Antibody Fv recognition of Enterococcus FliJ

Target, flagellar FliJ protein from Enterococcus: MDKELFGLRMKVEETEEELNELKKSVGEIPFAYEACQKAINQQKEIWERVLHFSKGTDSERQVYQKLEALEDKQRKFTRAFSMADEEIEKELADRKARYERAEQLFEKGRREVLDENNV

Starting antibody Fv: VH: QVQLKESGPGLVAPSQSLSITCTVSGFSLTSYAVHWVRQPPGKGLEWLGMMSESGSPYYNSALKSRLSISKDNSKSQVFLKMNSLQTDDTAMYYCASGTERASSFLPYWGQGTSVTVSS VL: DIVMTQSPSSLAMSVGQKVTMNCKSSQSLRFLKVLFSALAWYQQKPGQSPKLLIYFTFLRNSGVPDRFIGSGSGTDFTLTISSVEAEDLADYFCQQNYNNVWTFGGGTKVEIK

Here is the predicted structure of the unmutated complex.
Amino acid sequence: MDKELFGLRMKVEETEEELNELKKSVGEIPFAYEACQKAINQQKEIWERVLHFSKGTDSERQVYQKLEALEDKQRKFTRAFSMADEEIEKELADRKARYERAEQLFEKGRREVLDENNV
Amino acid sequence: QVQLKESGPGLVAPSQSLSITCTVSGFSLTSYAVHWVRQPPGKGLEWLGMMSESGSPYYNSALKSRLSISKDNSKSQVFLKMNSLQTDDTAMYYCASGTERASSFLPYWGQGTSVTVSS
Amino acid sequence: DIVMTQSPSSLAMSVGQKVTMNCKSSQSLRFLKVLFSALAWYQQKPGQSPKLLIYFTFLRNSGVPDRFIGSGSGTDFTLTISSVEAEDLADYFCQQNYNNVWTFGGGTKVEIK
């Protein structure tokens, strides 16, 4: 195997492994996000039921305040995850681009070896 | 092993009500949400609604006025009722569920029950 | 309300060809662009119930062959079958979930010839 062509193939394998490692390492993050959203939504469902019993009583305002606090917590949580997801998207795109570049260089080198052998 | 099975009337006259039962096994209705999805002959999938783990129903907004979803946790059954049936409500009706960890996708489906609305 | 638009509506491919189908949502609302968009792909073979292929945009469900590749972000998503096989004859549906409201795409019919 040509040393240059072997080096190009090794770069393809390296960049592919790096891309797949990122995909694997971030695979649990969506489950954590859903678990947090599920917990907040369950609390909101409980307080919405409490609101039903508190309508027309002195407690009604305090129940609305609890629901407002849960909504605010949910917005802050979602915003934090949106920022993290944006950074992950950029890194995924970067690793994909490096893999594609390595493949292009390997294919170019493979074609050049084939052309030399035909001469 | 997770299983869902739909049981329904098969044939229903226009303007009448549809009642379908989803019987589940292999999981608790307090841990998994259950969804109703229909598919008219030769057409795509239409989400009808869901029953959450905590007992809150959610509905397709276009059909909400005609739908009622309830469950009985002790019987492992989820119920779909649809009023004012028309011939275009003819479809295969499925129940489906998420997993304990996540409820944003549906890995488990029943075999479906066919409902024909005809005079 | 989120609308999921799939394209093409149908296609026919020979075994071994690459199949690409698209799913576009009308809005990427409270779900995150890539990991948390909760976009899923389903396969429905003739006479069968739908089967989950891909969840969270690009994660394959257990037992799904490596030839099924999900990708995309924001509002634009793709399902690719890198080398289609005869058993891949099916309808394919995308699905998104937003605040416990679920929407399926109209579907893409894949025929094998």

The site lay on FliJ's helices, spanning Val26 to Arg49 and Thr78 to Leu92, where nonpolar side chains sat among many charged ones. All structures and binding effects were computed, and none was measured. Binder residues carry H: or L: for the heavy or light chain, numbered sequentially along each rather than by an antibody scheme. Unprefixed residues belong to the target.

Trial 1. H:S54T/H:S103P/L:V34S/L:L35R altered CDR-H2, CDR-H3 and CDR-L1 of the starting design, which had no reliable pose and thus no assignable contacts. With these edits included, the binder was predicted to outbind the start by far, and it became the running best. H:Thr54 packed against Gln42 and hydrogen-bonded to Glu45 and, through backbone, Arg49. H:Pro103 rested on Glu34 and Lys38, L:Ser34 grazed Asp85, and L:Arg35 formed a salt bridge with Glu89. Polar complementarity probably helped, though no single edit could be credited.

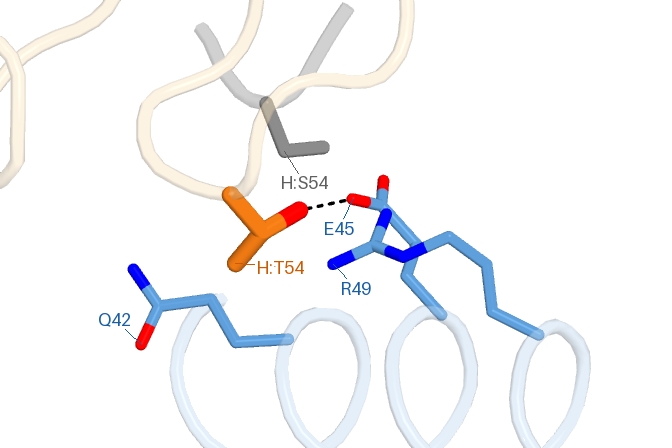
H:S54T beside Gln42, Glu45 and Arg49, with the old side chain gray, the new one orange and target residues blue. Throughout, dashed lines are the polar contacts of just the one model drawn; only those that persist from model to model count as bonds in the text.

Trial 2. H:P107V/L:L32T/L:K33P/L:A38K replaced L:Leu32, which lay against Thr78 and Phe81, L:Lys33, which brushed Asp85 and Glu86, and two residues without lasting contacts. Set against the running best, the variant showed superior predicted binding and was carried forward. L:Thr32 met Tyr33 and Phe81, L:Pro33 met Ile29, Tyr33 and Asp85, and L:Lys38 paired with Glu34, while H:Val107 stayed off the target. The new packing and salt bridge plausibly outweighed contacts lost elsewhere with Phe31 and Gly27.

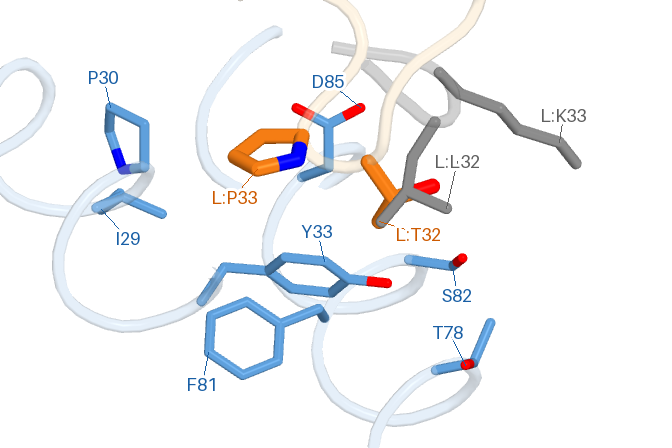
L:L32T/L:K33P near Ile29, Tyr33, Phe81 and Asp85.

Trial 3. L:R35Y/L:F36L changed two CDR-L1 neighbors: L:Arg35, which paired with Glu89 and touched Leu92, and L:Phe36, which covered Val26 and Pro30. The edits greatly weakened predicted binding and were dropped. L:Tyr35 spread across Val26, Ile29, Pro30, Asp85 and Ile88, and L:Leu36 reached Pro30, Tyr33 and Phe81. L:Ser34 gained a hydrogen bond to Glu89, but L:Phe56 left Phe31. Broader packing apparently could not replace the salt bridge and aromatic contacts.

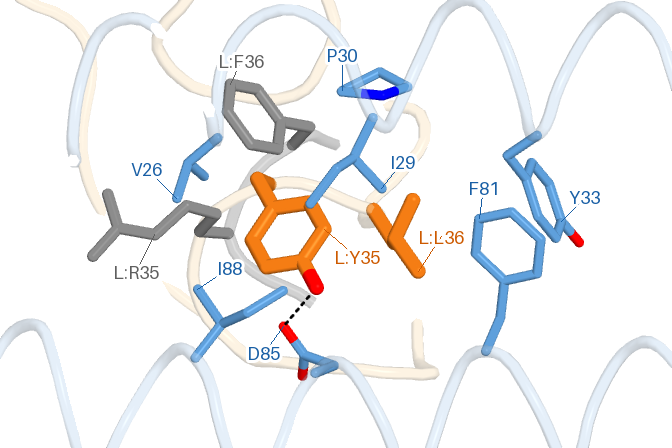
L:R35Y/L:F36L near Val26, Pro30, Tyr33 and Ile88.

Trial 4. L:P33L/L:W102Y exchanged the proline lying on Ile29, Tyr33 and Asp85, along with a CDR-L3 tryptophan that had no persistent contact. The binder carrying both was expected to outbind the running best, and replaced it. L:Leu33 packed against Ile29, Pro30 and Tyr33, while L:Tyr102 remained out of contact and L:Phe56 lost Phe31. Leucine probably suited this nonpolar patch, although an indirect contribution from L:Tyr102 remained possible.

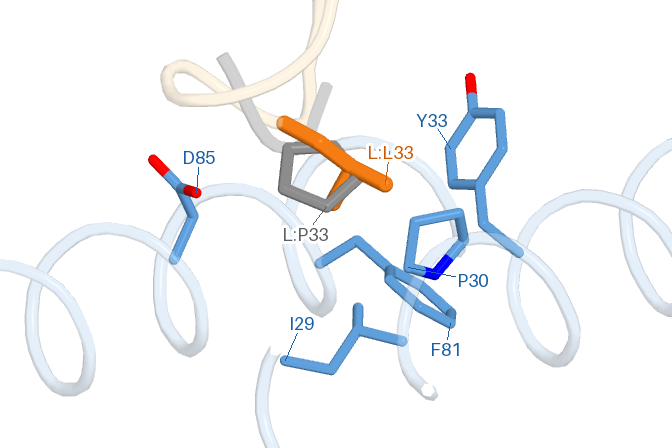
L:P33L beside Ile29, Pro30 and Tyr33.

Trial 5. H:S104D/L:L59N replaced a CDR-H3 serine hydrogen-bonded to Glu34 and a CDR-L2 leucine resting on Pro30 and Phe31. Compared with the running best, the variant had far inferior predicted binding and was discarded. No dependable pose emerged. Aspartate may have repelled Glu34, and asparagine would have offered a polar amide to a nonpolar surface.

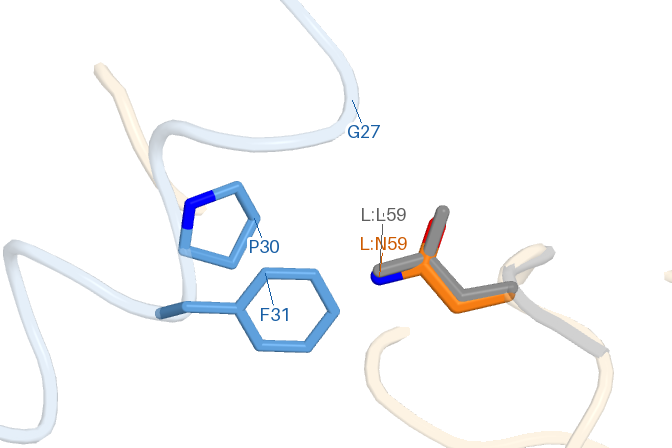
L:L59N overlaid on the earlier pose, with Gly27, Pro30 and Phe31.

Trial 6. H:S56H/H:R101K/H:S104Q/L:F56Y touched four interface residues. H:Ser56 had contacted Glu45 and hydrogen-bonded to Arg49, H:Arg101 had paired with Glu28 and lain on Phe31, H:Ser104 had bonded to Glu34, and L:Phe56 had covered Pro30 and Glu34. Together the edits sharply weakened modelled binding and were not kept. The pose became uncertain. Larger residues may have crowded the serine sites, and lysine lacked arginine's flat guanidinium group, but the causes were inseparable.

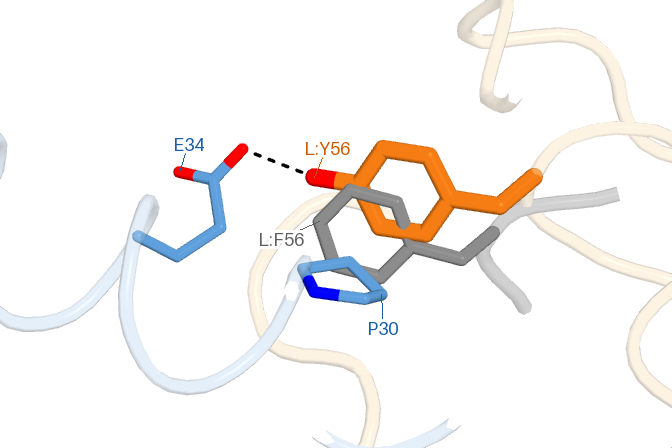
L:F56Y beside Pro30 and Glu34.

Trial 7. L:R35Y alone replaced the arginine paired with Glu89. With this edit, the binder was predicted to underperform the running best, which stood. L:Tyr35 packed against Val26 and Leu92, and L:Ser34 hydrogen-bonded to Glu89, while H:Pro103 lost Lys38. This isolated comparison suggested that the salt bridge was worth more than aromatic packing and a neutral hydrogen bond.

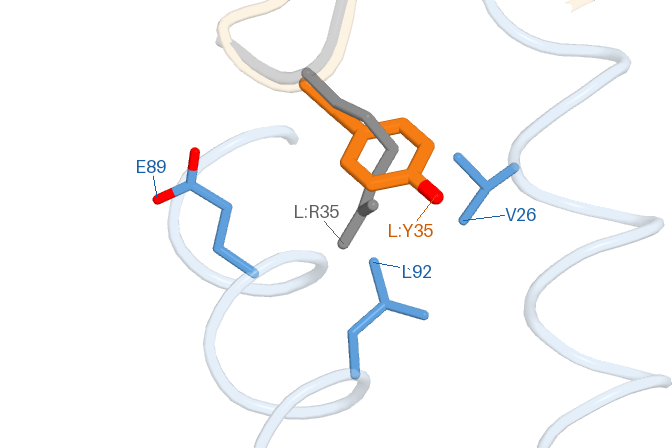
L:R35Y among Val26, Glu89 and Leu92.

Trial 8. H:G55W/H:S56Y/L:F36Y/L:L59Y put aromatic residues at four positions. H:Gly55 had grazed Arg49, H:Ser56 had engaged Glu45 and Arg49, L:Phe36 had covered Val26 and Pro30, and L:Leu59 had covered Pro30 and Phe31. Against the running best, predicted binding proved inferior, and the variant was set aside. H:Trp55 still only grazed Arg49, H:Tyr56 lay on Glu45 and Glu48 without the Arg49 bond, and L:Tyr36 kept only Pro30. L:Tyr59 touched Phe31 and bonded to the Gly27 backbone, and L:Phe56 regained Phe31. These gains seemingly failed to repay the losses.

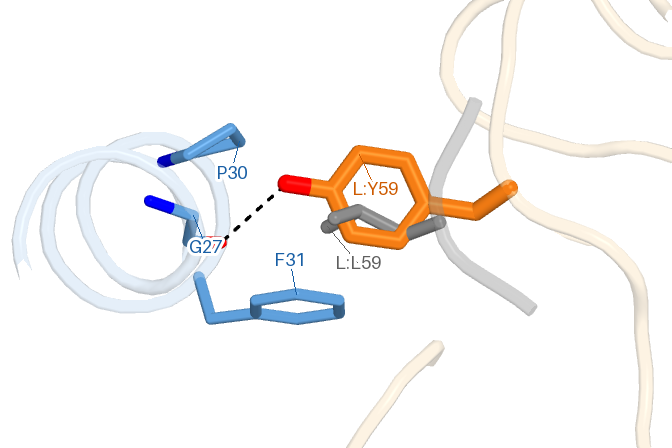
L:L59Y beside Gly27, Pro30 and Phe31.

Trial 9. H:P103D/H:F105P/L:T32L/L:L33K altered CDR-H3 and CDR-L1. H:Pro103 had rested on Glu34 and Lys38, and H:Phe105 had skimmed Glu34. L:Thr32 had hydrogen-bonded to Tyr33 and touched Thr78, Phe81 and Ser82, while L:Leu33 had covered Ile29, Pro30 and Tyr33. The edits greatly reduced predicted binding and were abandoned. The binder could not be placed reliably. Moving a proline may have reshaped CDR-H3, while CDR-L1 gave up a hydroxyl and a nonpolar anchor.

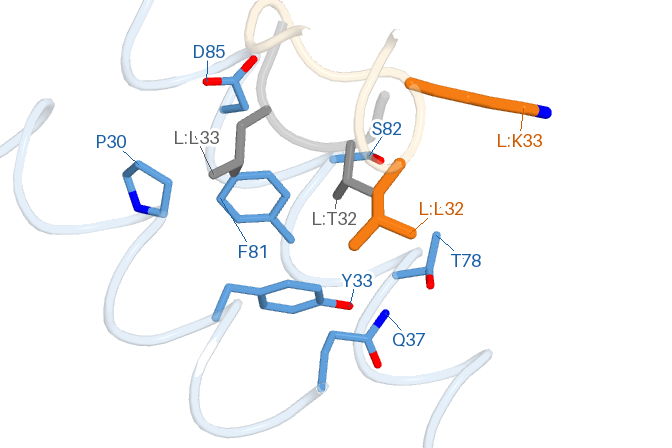
L:T32L/L:L33K near Pro30, Tyr33, Phe81 and Asp85.

Trial 10. L:L33K/L:R35L swapped the characters of the leucine on Ile29, Pro30 and Tyr33 and the arginine paired with Glu89. With the swap, the binder was expected to fall far below the running best, which was retained. L:Lys33 left the nonpolar patch to pair with Glu86, and L:Leu35 merely packed against Glu89. Elsewhere, contacts with Phe31 and Gly27 appeared, while others with Glu45 and Ser82 vanished. The placement of charge evidently mattered, since a different salt bridge did not compensate.

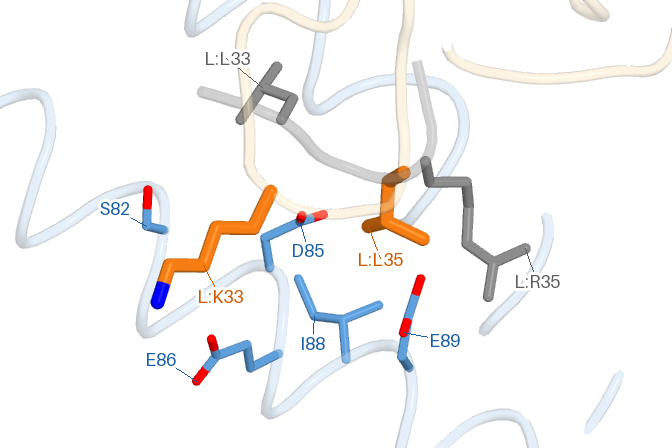
L:L33K/L:R35L near Asp85, Glu86 and Glu89, with the old binder overlaid on the new pose.

Trial 11. H:R101Y/L:S34N replaced the arginine spanning Glu28 and Phe31 and the serine that held Asp85 through side-chain and backbone hydrogen bonds. Relative to the running best, computed binding was far inferior, and neither edit was kept. No credible pose remained. Tyrosine could not supply the charge for Glu28, and asparagine may have fitted the Asp85 bonding geometry poorly.

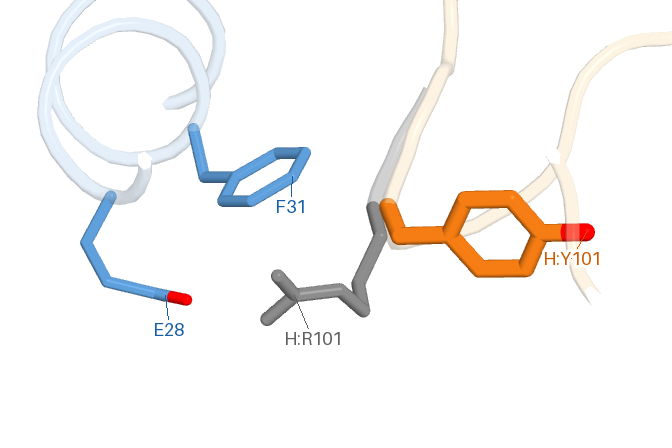
H:R101Y overlaid on the earlier pose, with Glu28 and Phe31.

Trial 12. H:F105H changed a CDR-H3 phenylalanine that only skimmed Glu34. The edit strengthened predicted binding and entered the running best. H:His105 itself made no lasting target contact. L:Arg35 gained packing with Leu92, L:Phe56 with Phe31 and L:Leu59 with Gly27, while H:Pro103 lost Glu34. Direct contacts did not explain the gain, which may have reflected a shift in loop or chain packing.

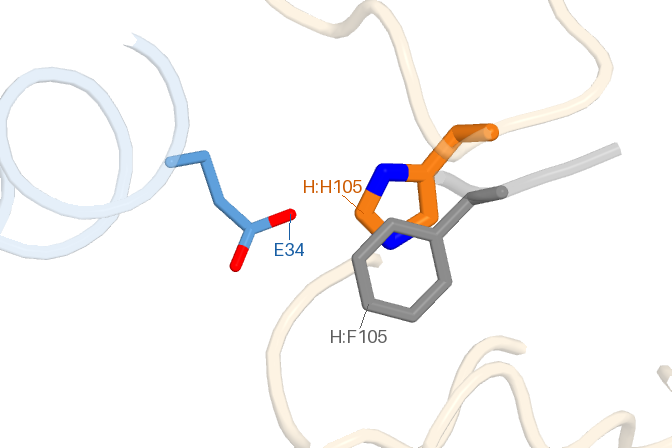
H:F105H near Glu34.

Trial 13. H:E53D/H:G55K/L:T32E/L:R35W redistributed charge. H:Glu53 had paired with Lys38 and hydrogen-bonded to Gln42, and H:Gly55 had brushed Arg49. L:Thr32 had engaged Tyr33, Phe81 and Ser82, and L:Arg35 had held Glu89 and Leu92. Carrying these edits, the binder was predicted to trail the running best by far and was dropped. H:Asp53 kept both partners but sat near the like-charged Glu45, H:Lys55 only brushed Arg49, and L:Glu32 retained just its Tyr33 packing. L:Trp35 covered Val26, Ile88 and Leu92 and bonded to Asp85. Repulsion and the missing Tyr33 bond and Glu89 bridge probably outweighed that coverage.

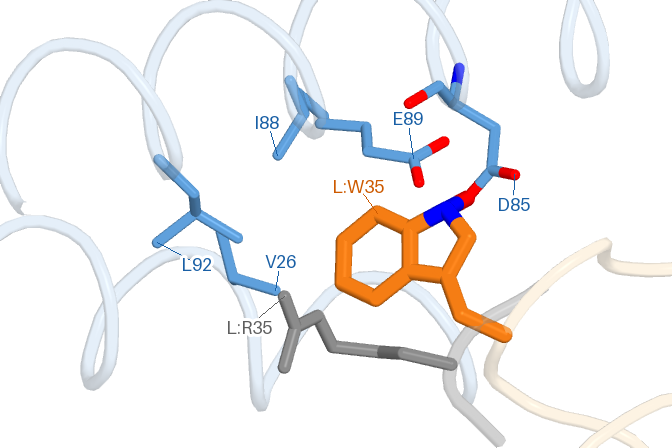
L:R35W among Val26, Asp85, Ile88, Glu89 and Leu92.

Trial 14. H:Y32A/H:R101G/L:T32Q/L:L33N replaced a CDR-H1 tyrosine grazing Lys38, the arginine on Glu28 and Phe31, and the threonine and leucine flanking Tyr33. Judged against the running best, the variant had much poorer predicted binding and went no further. Its pose was unresolved. Glycine removed both charge and packing, and the two amides probably suited the surface around Tyr33 less well.

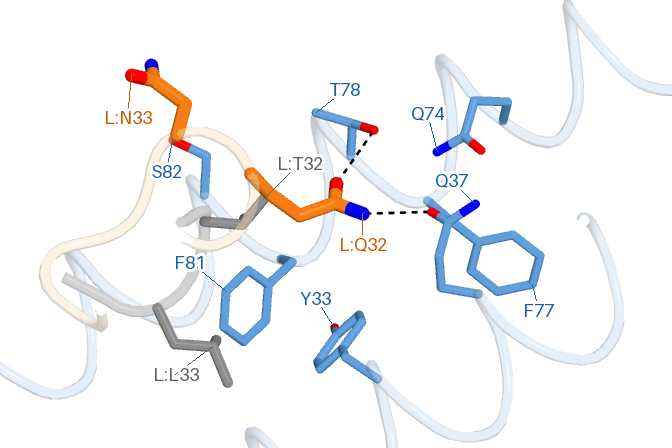
L:T32Q/L:L33N near Tyr33, Thr78, Phe81 and Ser82.

Trial 15. H:S31Y/L:F56R changed a CDR-H1 serine with a backbone hydrogen bond to Lys38 and the CDR-L2 phenylalanine covering Pro30, Phe31 and Glu34. The pair severely weakened predicted binding and was discarded. No trustworthy pose was found. Despite nearby Glu34, arginine may have been a poor cover for Pro30 and Phe31, or tyrosine may have crowded Lys38.

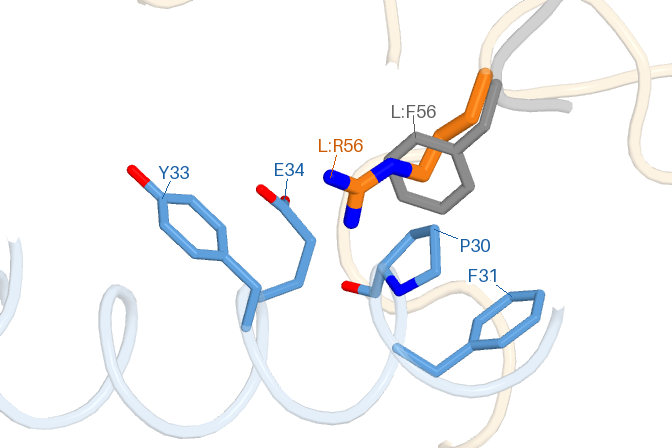
L:F56R overlaid on the earlier pose, with Pro30, Phe31, Tyr33 and Glu34.

Trial 16. H:S52G/L:F36R/L:Y55N/L:F56N replaced a CDR-H2 serine bonded to Glu45 and three aromatics: L:Phe36 on Val26 and Pro30, framework L:Tyr55 on Phe31, and L:Phe56 on Pro30, Phe31 and Glu34. With these edits, the binder was expected to underperform the running best by a wide margin, and none was kept. It had no well-defined pose, plausibly because so much nonpolar cover was removed along with a hydrogen bond.

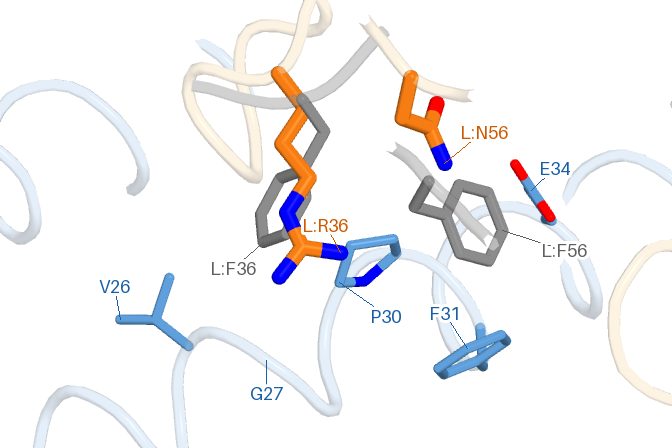
L:F36R/L:F56N near Val26, Pro30, Phe31 and Glu34.

The best design overall came from trial 12 and included the changes accumulated in trials 1, 2 and 4. It had a confidently modelled interface and was predicted to bind far better than the start.

Final antibody Fv: VH: QVQLKESGPGLVAPSQSLSITCTVSGFSLTSYAVHWVRQPPGKGLEWLGMMSETGSPYYNSALKSRLSISKDNSKSQVFLKMNSLQTDDTAMYYCASGTERAPSHLVYWGQGTSVTVSS VL: DIVMTQSPSSLAMSVGQKVTMNCKSSQSLRFTLSRFSKLAWYQQKPGQSPKLLIYFTFLRNSGVPDRFIGSGSGTDFTLTISSVEAEDLADYFCQQNYNNVYTFGGGTKVEIK

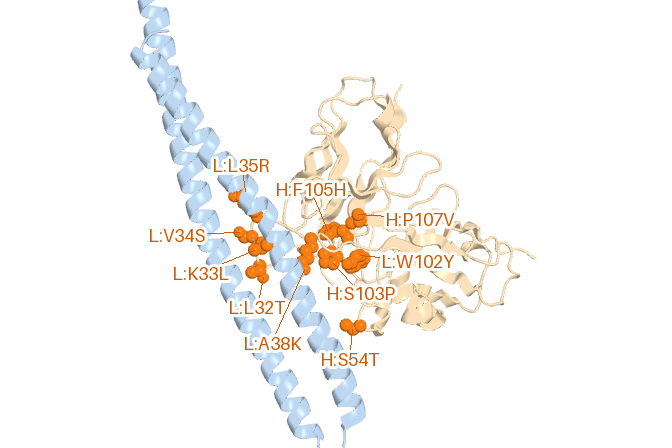
The final complex, with the target pale blue, the binder pale orange and side chains differing from the start as orange spheres.

The predictions favored a nonpolar center with matched charges around it. L:Leu33, L:Phe36, L:Tyr55, L:Phe56 and L:Leu59 covered the patch formed by Val26, Ile29, Pro30, Phe31 and Tyr33. Positive side chains met target glutamates, with L:Arg35 at Glu89, L:Lys38 at Glu34 and H:Arg101 at Glu28, while H:Glu53 answered Lys38. Small hydroxyl residues supplied hydrogen bonds: L:Thr32 to Tyr33, L:Ser34 to Asp85, H:Ser104 to Glu34, and H:Ser52, H:Thr54 and H:Ser56 to Glu45 or Arg49.

Only the preferences for L:Arg35 over tyrosine and H:His105 over phenylalanine were tested singly, so the rest remained inferences from combined edits and contacts. On that evidence, the predictions favored keeping polar substitutions off the nonpolar patch, acids away from target glutamates and bulk out of the serine sites, and preserving the Glu89 salt bridge even when a replacement offered more packing.